The binder covered a largely helical face of its target, a death-on-curing family toxin from a type II toxin-antitoxin system of Actinomycetes. This surface combined a nonpolar patch of methionine, valine and isoleucine, a neighboring aromatic area and a cluster of positively charged arginines.

Target sequence: MTPNVLIMINSVVLGGSAEIRDAGLLAAAATRPDAVLAGQDAYPTIEQKAAAVLHSVVRTRPFVRGNKATGWIACRMMLRCHRKRPSLSTAEAYDLIDELVTVDMSVAELVAAMKITDR

Starting binder, a nanobody: QVQLVESGGGLVQAGGSLRLSCAASGFTSDIFMMGWYRQAPGKQRELVAAIYSLGYIYYADFVKGRFTISRGNAKNTVYLQMNSLSVEDTAVYYCATELVSQLFASDKLYWGQGTQVTVSS

Backbone model:
Amino acid sequence: MTPNVLIMINSVVLGGSAEIRDAGLLAAAATRPDAVLAGQDAYPTIEQKAAAVLHSVVRTRPFVRGNKATGWIACRMMLRCHRKRPSLSTAEAYDLIDELVTVDMSVAELVAAMKITDR
Amino acid sequence: QVQLVESGGGLVQAGGSLRLSCAASGFTSDIFMMGWYRQAPGKQRELVAAIYSLGYIYYADFVKGRFTISRGNAKNTVYLQMNSLSVEDTAVYYCATELVSQLFASDKLYWGQGTQVTVSS
């Protein structure tokens, strides 16, 4: 995941130019999937990598607006590249994203809640 | 309704080249992604290459620089230039698209009928 991909998605979500609030937070969200601790990937699976991007974009809000939609679409794009999808209805996806904003949810808890399946 | 029309498939010798074309019509919102999937006999359909709005491009690892996805002057047309073809590239190639209006609510792709690519040794 790169900052340019997140910017592209935000531009599409807004129907215009992307609205970056904090460039440092944007870069951090894009690189989180590649985090290494003690020589090991912090997020070894694609499910965890995609959830880590979603988690950071929603919670740290690198954009002025459209963070929820941007984070969700970025997560789905990453999963699609590996033949995976969240198996949530539209209503369930909205409820999960709203919960992610208001509750201290870990990346692991987010992965479980997305009910990720093969495509 | 959304219609995708592929062309350019056929029989080619290993090491040869083909260019696939796809034209979309009948879409009700802006196109977010146009791409190519393939399905070989006995295998699952797999993403080959995709081009997104604003020009972001994805290639599957097995492409290894051999294929190039591009967009025509009209934003509703996509091409796949396939070079250095091998027998492992034999498959039905499908054009696919995703519309902006469906990005959050569903993971909905629209599909063409596919075009056969056959690579002989």

Residues are numbered sequentially along each chain, not by an antibody scheme. The nanobody's first two binding loops, CDR1 and CDR2, lay over the patch around target Met8 and Met77, while its third, CDR3, reached target Trp72, Tyr94, Arg76 and Arg80. None of these binders was made or tested; all structures and binding effects are predictions. Each step altered the working design, the best so far, and was judged against it.

## Step 1: Position 105

Swapping binder alanine 105 to serine in CDR3 left predicted binding essentially unchanged. Alanine had rested against target Thr90 and made a backbone hydrogen bond to it. Serine kept the bond but lost the packing, while binder Asp107 settled against target Arg76. The added hydroxyl brought no evident benefit, and alanine stayed.

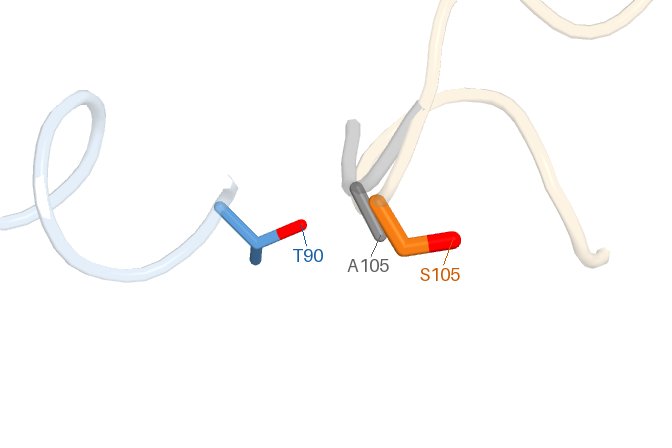
Binder alanine 105 (gray) to serine (orange), with target Thr90 in blue. These views use one predicted model apiece and draw its polar contacts as dashes; a bond that most other predictions lack is treated as absent in the text.

## Step 2: Position 103

Changing binder leucine 103 to aspartate in CDR3 was predicted to be tolerated, without a gain. Leucine's contact with target Ile73 and backbone hydrogen bond to Arg76 passed to binder Phe104, while aspartate touched and hydrogen-bonded to target Tyr94. Other interactions disappeared, including the salt bridge from binder Asp107 to target Arg76. Gains and losses may have balanced, and leucine remained.

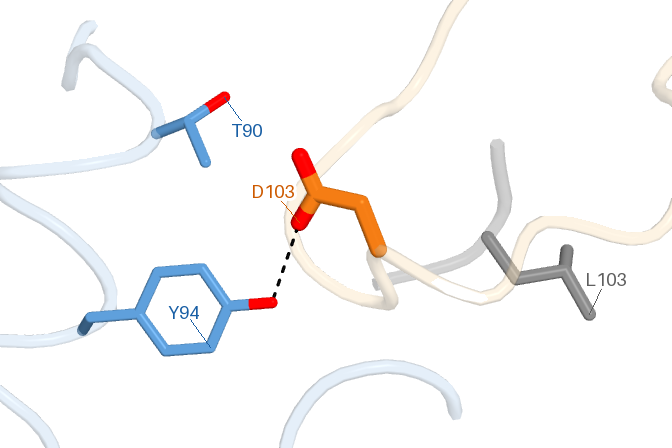
Binder leucine 103 to aspartate near target Thr90 and Tyr94, with the old binder overlaid on the new pose.

## Step 3: Positions 54 and 58

Two swaps in the binder's CDR2, leucine 54 to lysine and tyrosine 58 to tryptophan, together improved predicted binding. The partners stayed the same: position 54 lay against target Met8, and position 58 against target Cys81. Lysine's hydrocarbon stem can stand in for leucine, and tryptophan offers a broader ring surface, but this step could not separate their effects. Both entered the working design.

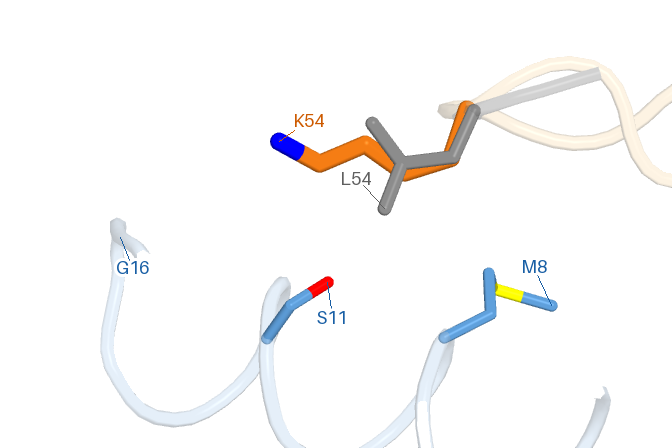
Binder leucine 54 to lysine, with target Met8, Ser11 and Gly16.

## Step 4: Position 103

With binder leucine 103 changed to valine, predicted affinity was about the same. The shorter side chain still reached target Ile73, and the backbone hydrogen bond to target Arg76 survived. Taken with the aspartate result, this suggested a permissive position. Leucine was retained.

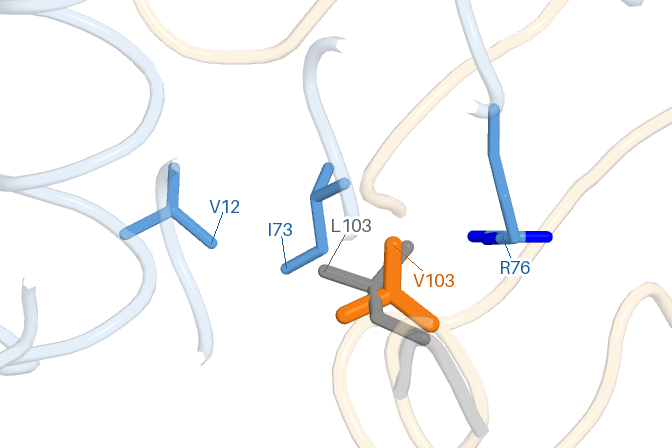
Binder leucine 103 to valine, with target Val12, Ile73 and Arg76.

## Step 5: Position 58

Swapping binder tryptophan 58 to leucine was predicted to weaken binding. Tryptophan had lain against target Cys81, whereas leucine only grazed it. Since the original tyrosine had also made this contact, the position probably needed the reach of an aromatic ring as well as nonpolar character. Tryptophan stayed.

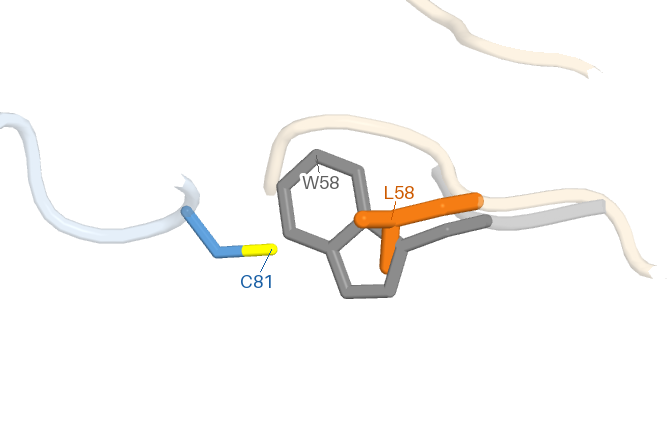
Binder tryptophan 58 to leucine, beside target Cys81.

## Step 6: Position 32

Changing binder phenylalanine 32 to leucine in CDR1 caused a large predicted loss. The ring had spanned target Met8, Val12, Ile73 and Met77, but leucine reached neither methionine, probably leaving the patch poorly filled. Binder Leu109 also parted from target Arg80, and a new contact between binder Phe104 and target Ile97 did not compensate. The swap was dropped.

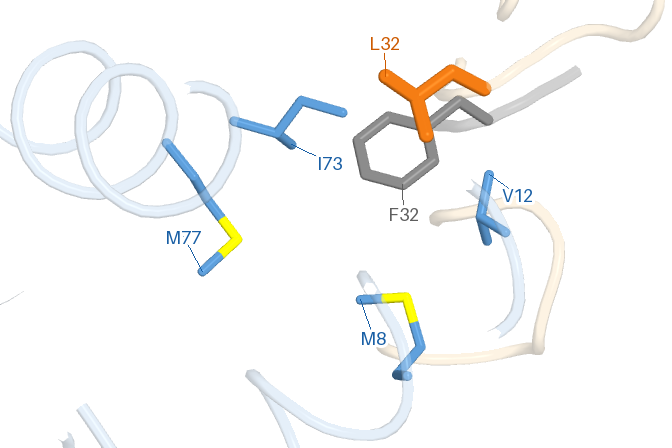
Binder phenylalanine 32 to leucine, with target Met8, Val12, Ile73 and Met77.

## Step 7: Position 32

Swapping binder phenylalanine 32 to tyrosine reduced predicted binding, though less severely than leucine had. Tyrosine held on to target Val12 alone, and binder Glu98 lost its salt bridge to target Arg76. A hydroxyl takes up room and is costly to bury without a partner, so it may have displaced the ring from the nonpolar patch. Phenylalanine was kept.

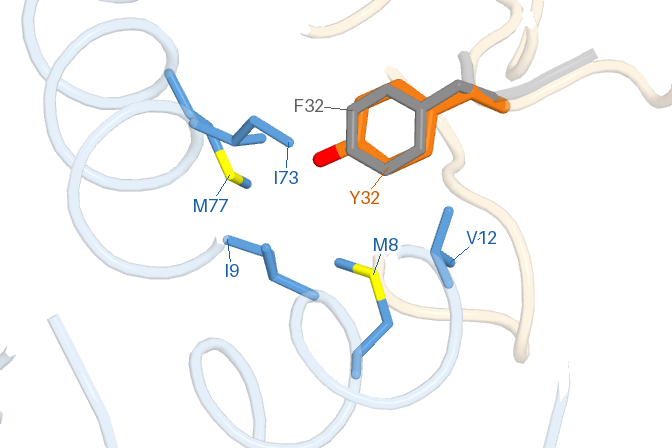
Binder phenylalanine 32 to tyrosine, with target Met8, Ile9, Val12, Ile73 and Met77.

## Step 8: Position 54

Trimming binder lysine 54 to glycine made no appreciable difference to predicted binding. Lysine had touched target Met8, while glycine had no lasting contact with the target. This side chain therefore seemed to contribute little, hinting that tryptophan mattered more in step 3 without proving it. The working design kept lysine.

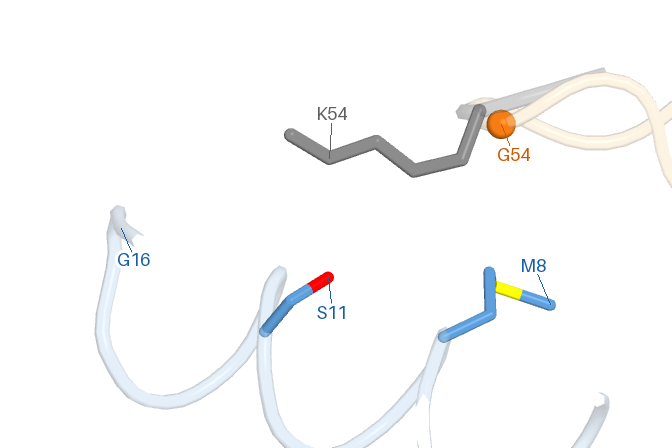
Binder lysine 54 to glycine, with target Met8, Ser11 and Gly16.

## Step 9: Position 52

After the swap of binder tyrosine 52 to phenylalanine in CDR2, predicted affinity was lower. Both rings sat against target Met8 and Met77, so the contacts did not explain why removing the hydroxyl mattered. Tyrosine stayed.

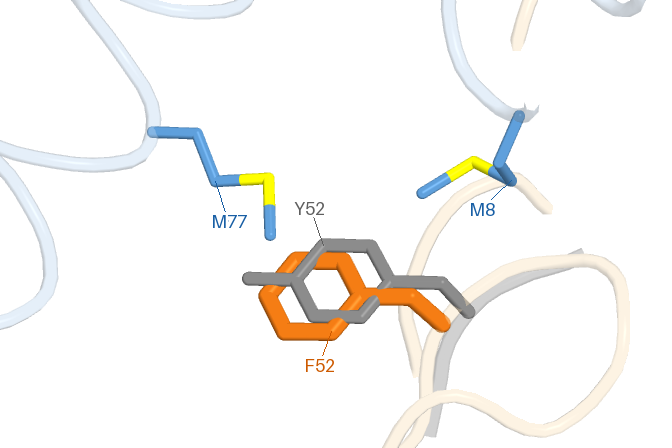
Binder tyrosine 52 to phenylalanine, with target Met8 and Met77.

## Step 10: Position 56

Changing binder tyrosine 56 to alanine in CDR2 was predicted to be damaging. Tyrosine had covered target Val5 and Met8, whereas alanine's methyl group scarcely reached Met8. The loss of nonpolar contact with this helix was the likely cause, and the swap was discarded.

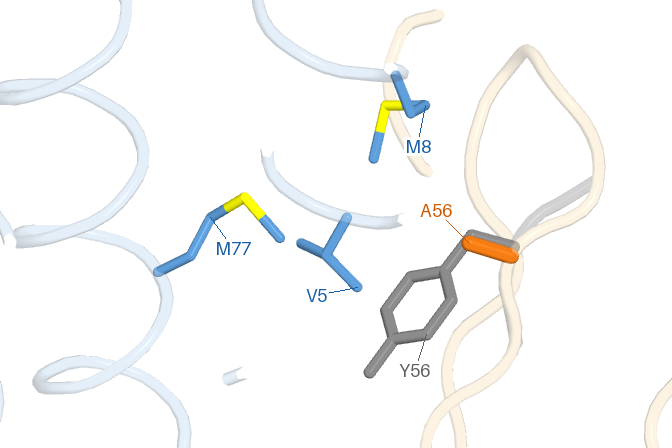
Binder tyrosine 56 to alanine, with target Val5, Met8 and Met77.

## Step 11: Position 54

Swapping binder lysine 54 to glutamine left predicted binding effectively unchanged. Glutamine preserved the contact with target Met8 and added a hydrogen bond to target Ser11. Such a bond can be worth little if it merely replaces bonds to water, which would fit the indifference to glycine here. Lysine remained.

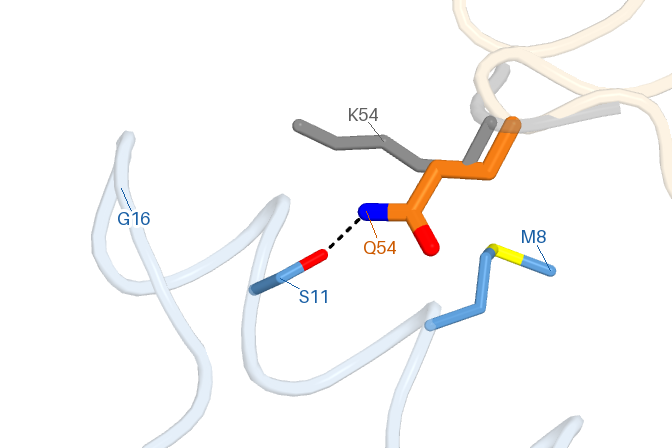
Binder lysine 54 to glutamine, with target Met8, Ser11 and Gly16.

## Step 12: Position 53

Changing binder serine 53 to proline in CDR2 was predicted to strengthen binding. Serine had only brushed target Met8 and Val12; proline nestled against both, although binder Lys54 lost its contact with Met8. The nonpolar ring probably suited this patch better than a hydroxyl, and its restricted backbone may have steadied the loop. Proline joined the working design.

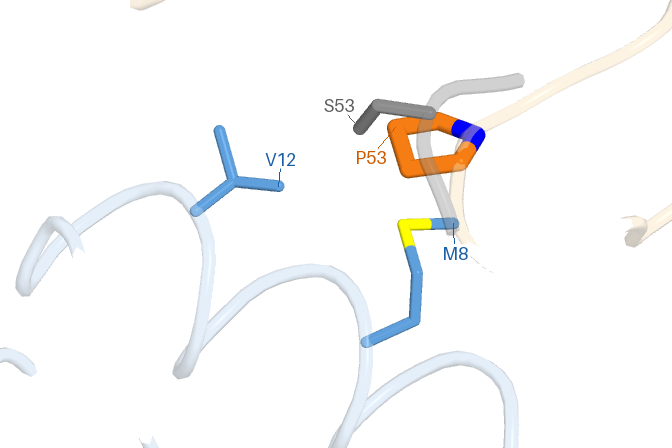
Binder serine 53 to proline, with target Met8 and Val12.

## Step 13: Positions 52 and 56

Swapping binder tyrosine 52 to glutamate and tyrosine 56 to tryptophan sharply reduced predicted binding. Tyr52 had lain against target Met8 and Met77, while Tyr56 had no stable contact in the working design at this stage. The altered binder could not be placed reliably, so its contacts were unknown. A charge beside the methionines was a plausible cause, but neither swap was isolated. Both were dropped.

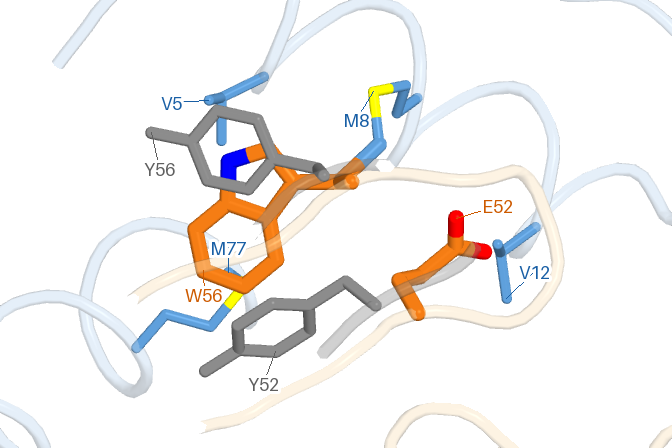
Binder tyrosine 52 to glutamate and tyrosine 56 to tryptophan, with target Val5, Met8, Val12 and Met77.

## Step 14: Position 107

The swap of binder aspartate 107 to alanine in CDR3 was predicted to be tolerated, with little net change. Aspartate's salt bridges to target Arg76 and Arg80 gave way to glancing contact. Binder Glu46 also lost its bridge to target Arg83, and binder Leu109 left target Arg80. Salt bridges often repay little more than the cost of shedding water, and binder Glu98 still paired with Arg76 and Arg80, which may explain the tolerance. Aspartate was retained.

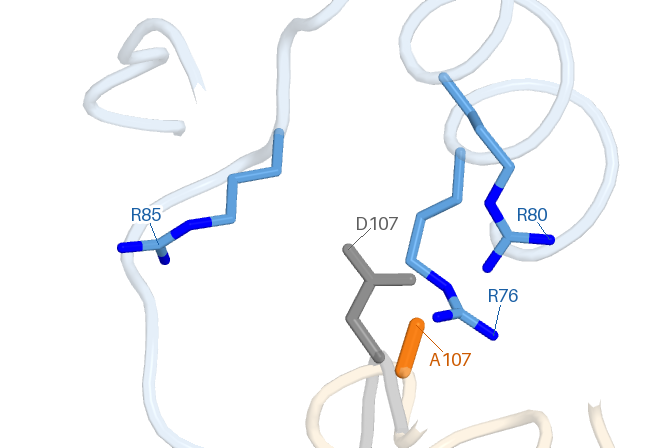
Binder aspartate 107 to alanine, with target Arg76, Arg80 and Arg85.

## Step 15: Positions 98 and 109

With binder glutamate 98 changed to arginine and leucine 109 to valine, both in CDR3, predicted affinity was far lower. Glutamate had formed salt bridges with target Arg76 and Arg80, and leucine had leaned on Arg80. The binder now adopted a different pose, with the new arginine skimming target Leu25 and valine finding no consistent partner. Repulsion from the target's arginines was a likely cause, though valine's share was unknown. Neither swap was kept.

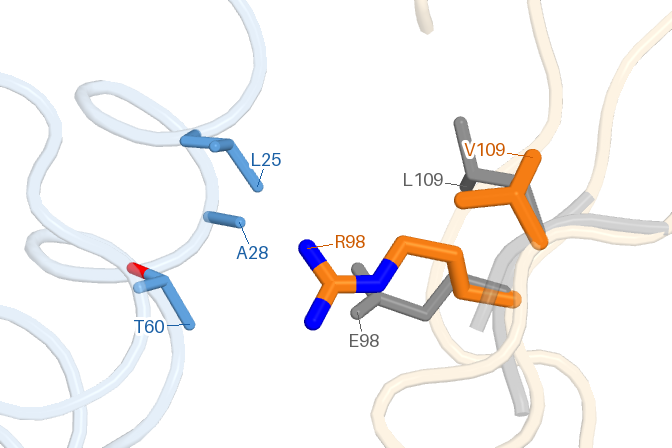
Binder glutamate 98 to arginine and leucine 109 to valine, with target Leu25, Ala28 and Thr60 and the old binder overlaid on the new pose.

## Step 16: Positions 52 and 54

Changing binder tyrosine 52 to glutamine and lysine 54 to serine was predicted to be severely damaging. Tyrosine had covered target Met8 and Met77, while lysine had only marginal contact with target Ser11. No dependable arrangement emerged for the new complex. Because position 54 had accepted glycine and glutamine, loss of the ring at 52 was the likelier explanation. The working design stayed as it was.

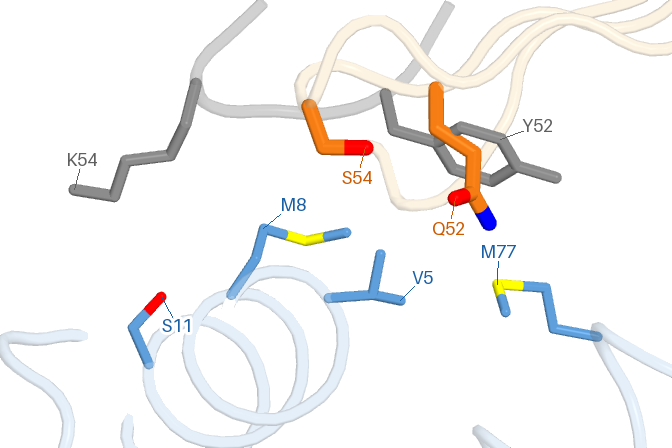
Binder tyrosine 52 to glutamine and lysine 54 to serine, with target Val5, Met8, Ser11 and Met77.

## Step 17: Position 104

Swapping binder phenylalanine 104 to methionine in CDR3 produced a predicted gain. Methionine kept the contacts with target Ala69 and Trp72 and restored interactions seen in the starting design: contact with target Tyr94 and a backbone hydrogen bond to Trp72. Binder Ser106 now met target Pro86 and hydrogen-bonded to the backbone of target Leu88, although binder Glu46 and Leu109 parted from target Arg83 and Arg80, respectively. The flexible side chain may have let the loop seat more closely. Methionine was carried forward.

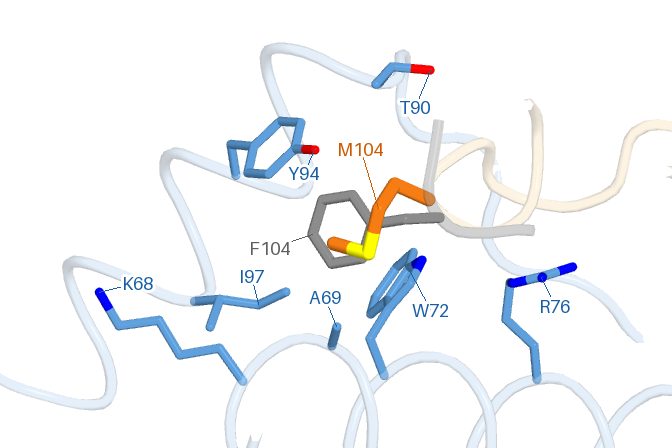
Binder phenylalanine 104 to methionine, with target residues including Ala69, Trp72 and Tyr94.

## The final design

The best design carried serine 53 to proline, leucine 54 to lysine, tyrosine 58 to tryptophan and phenylalanine 104 to methionine. Its predicted binding was greatly improved over the start, and its interface was modelled with confidence.

Final sequence: QVQLVESGGGLVQAGGSLRLSCAASGFTSDIFMMGWYRQAPGKQRELVAAIYPKGYIWYADFVKGRFTISRGNAKNTVYLQMNSLSVEDTAVYYCATELVSQLMASDKLYWGQGTQVTVSS

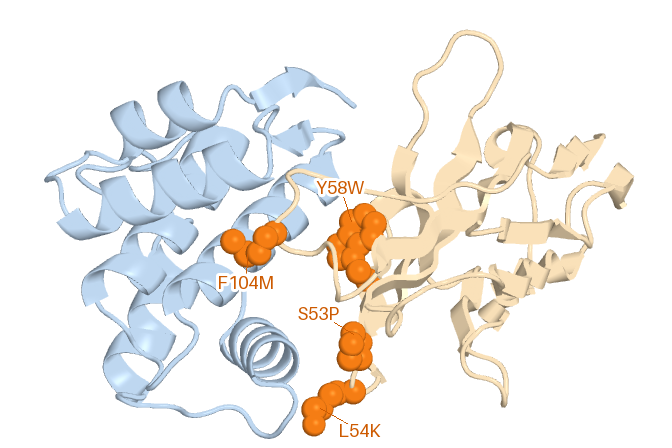
The final complex, with the target in pale blue, the binder in pale orange and the side chains that differ from the start as orange spheres.

## What this target wants from a binder

The predictions favored close nonpolar coverage of target Met8, Val12, Ile73 and Met77, supplied by binder Phe32, Tyr52 and Pro53, with Tyr56 preferred to alanine. Similar rings were not interchangeable: position 32 did better without a hydroxyl and position 52 with one. A large aromatic at binder position 58 suited target Cys81, and flexible methionine at 104 suited the area around target Trp72 and Tyr94.

Opposite target Arg76 and Arg80, the predictions appeared to favor an acid at binder position 98, although it was never changed alone. The acid at 107 was dispensable, and binder positions 54, 103 and 105 accepted the single swaps tried without benefit, even when new hydrogen bonds formed.

The predictions argued against shrinking the binder's aromatics at 32, 56 or 58. Less certainly, because the evidence came from paired swaps, they also disfavored replacing the ring at 52 with an acid or amide, and placing a positive charge at 98, facing the target's arginines.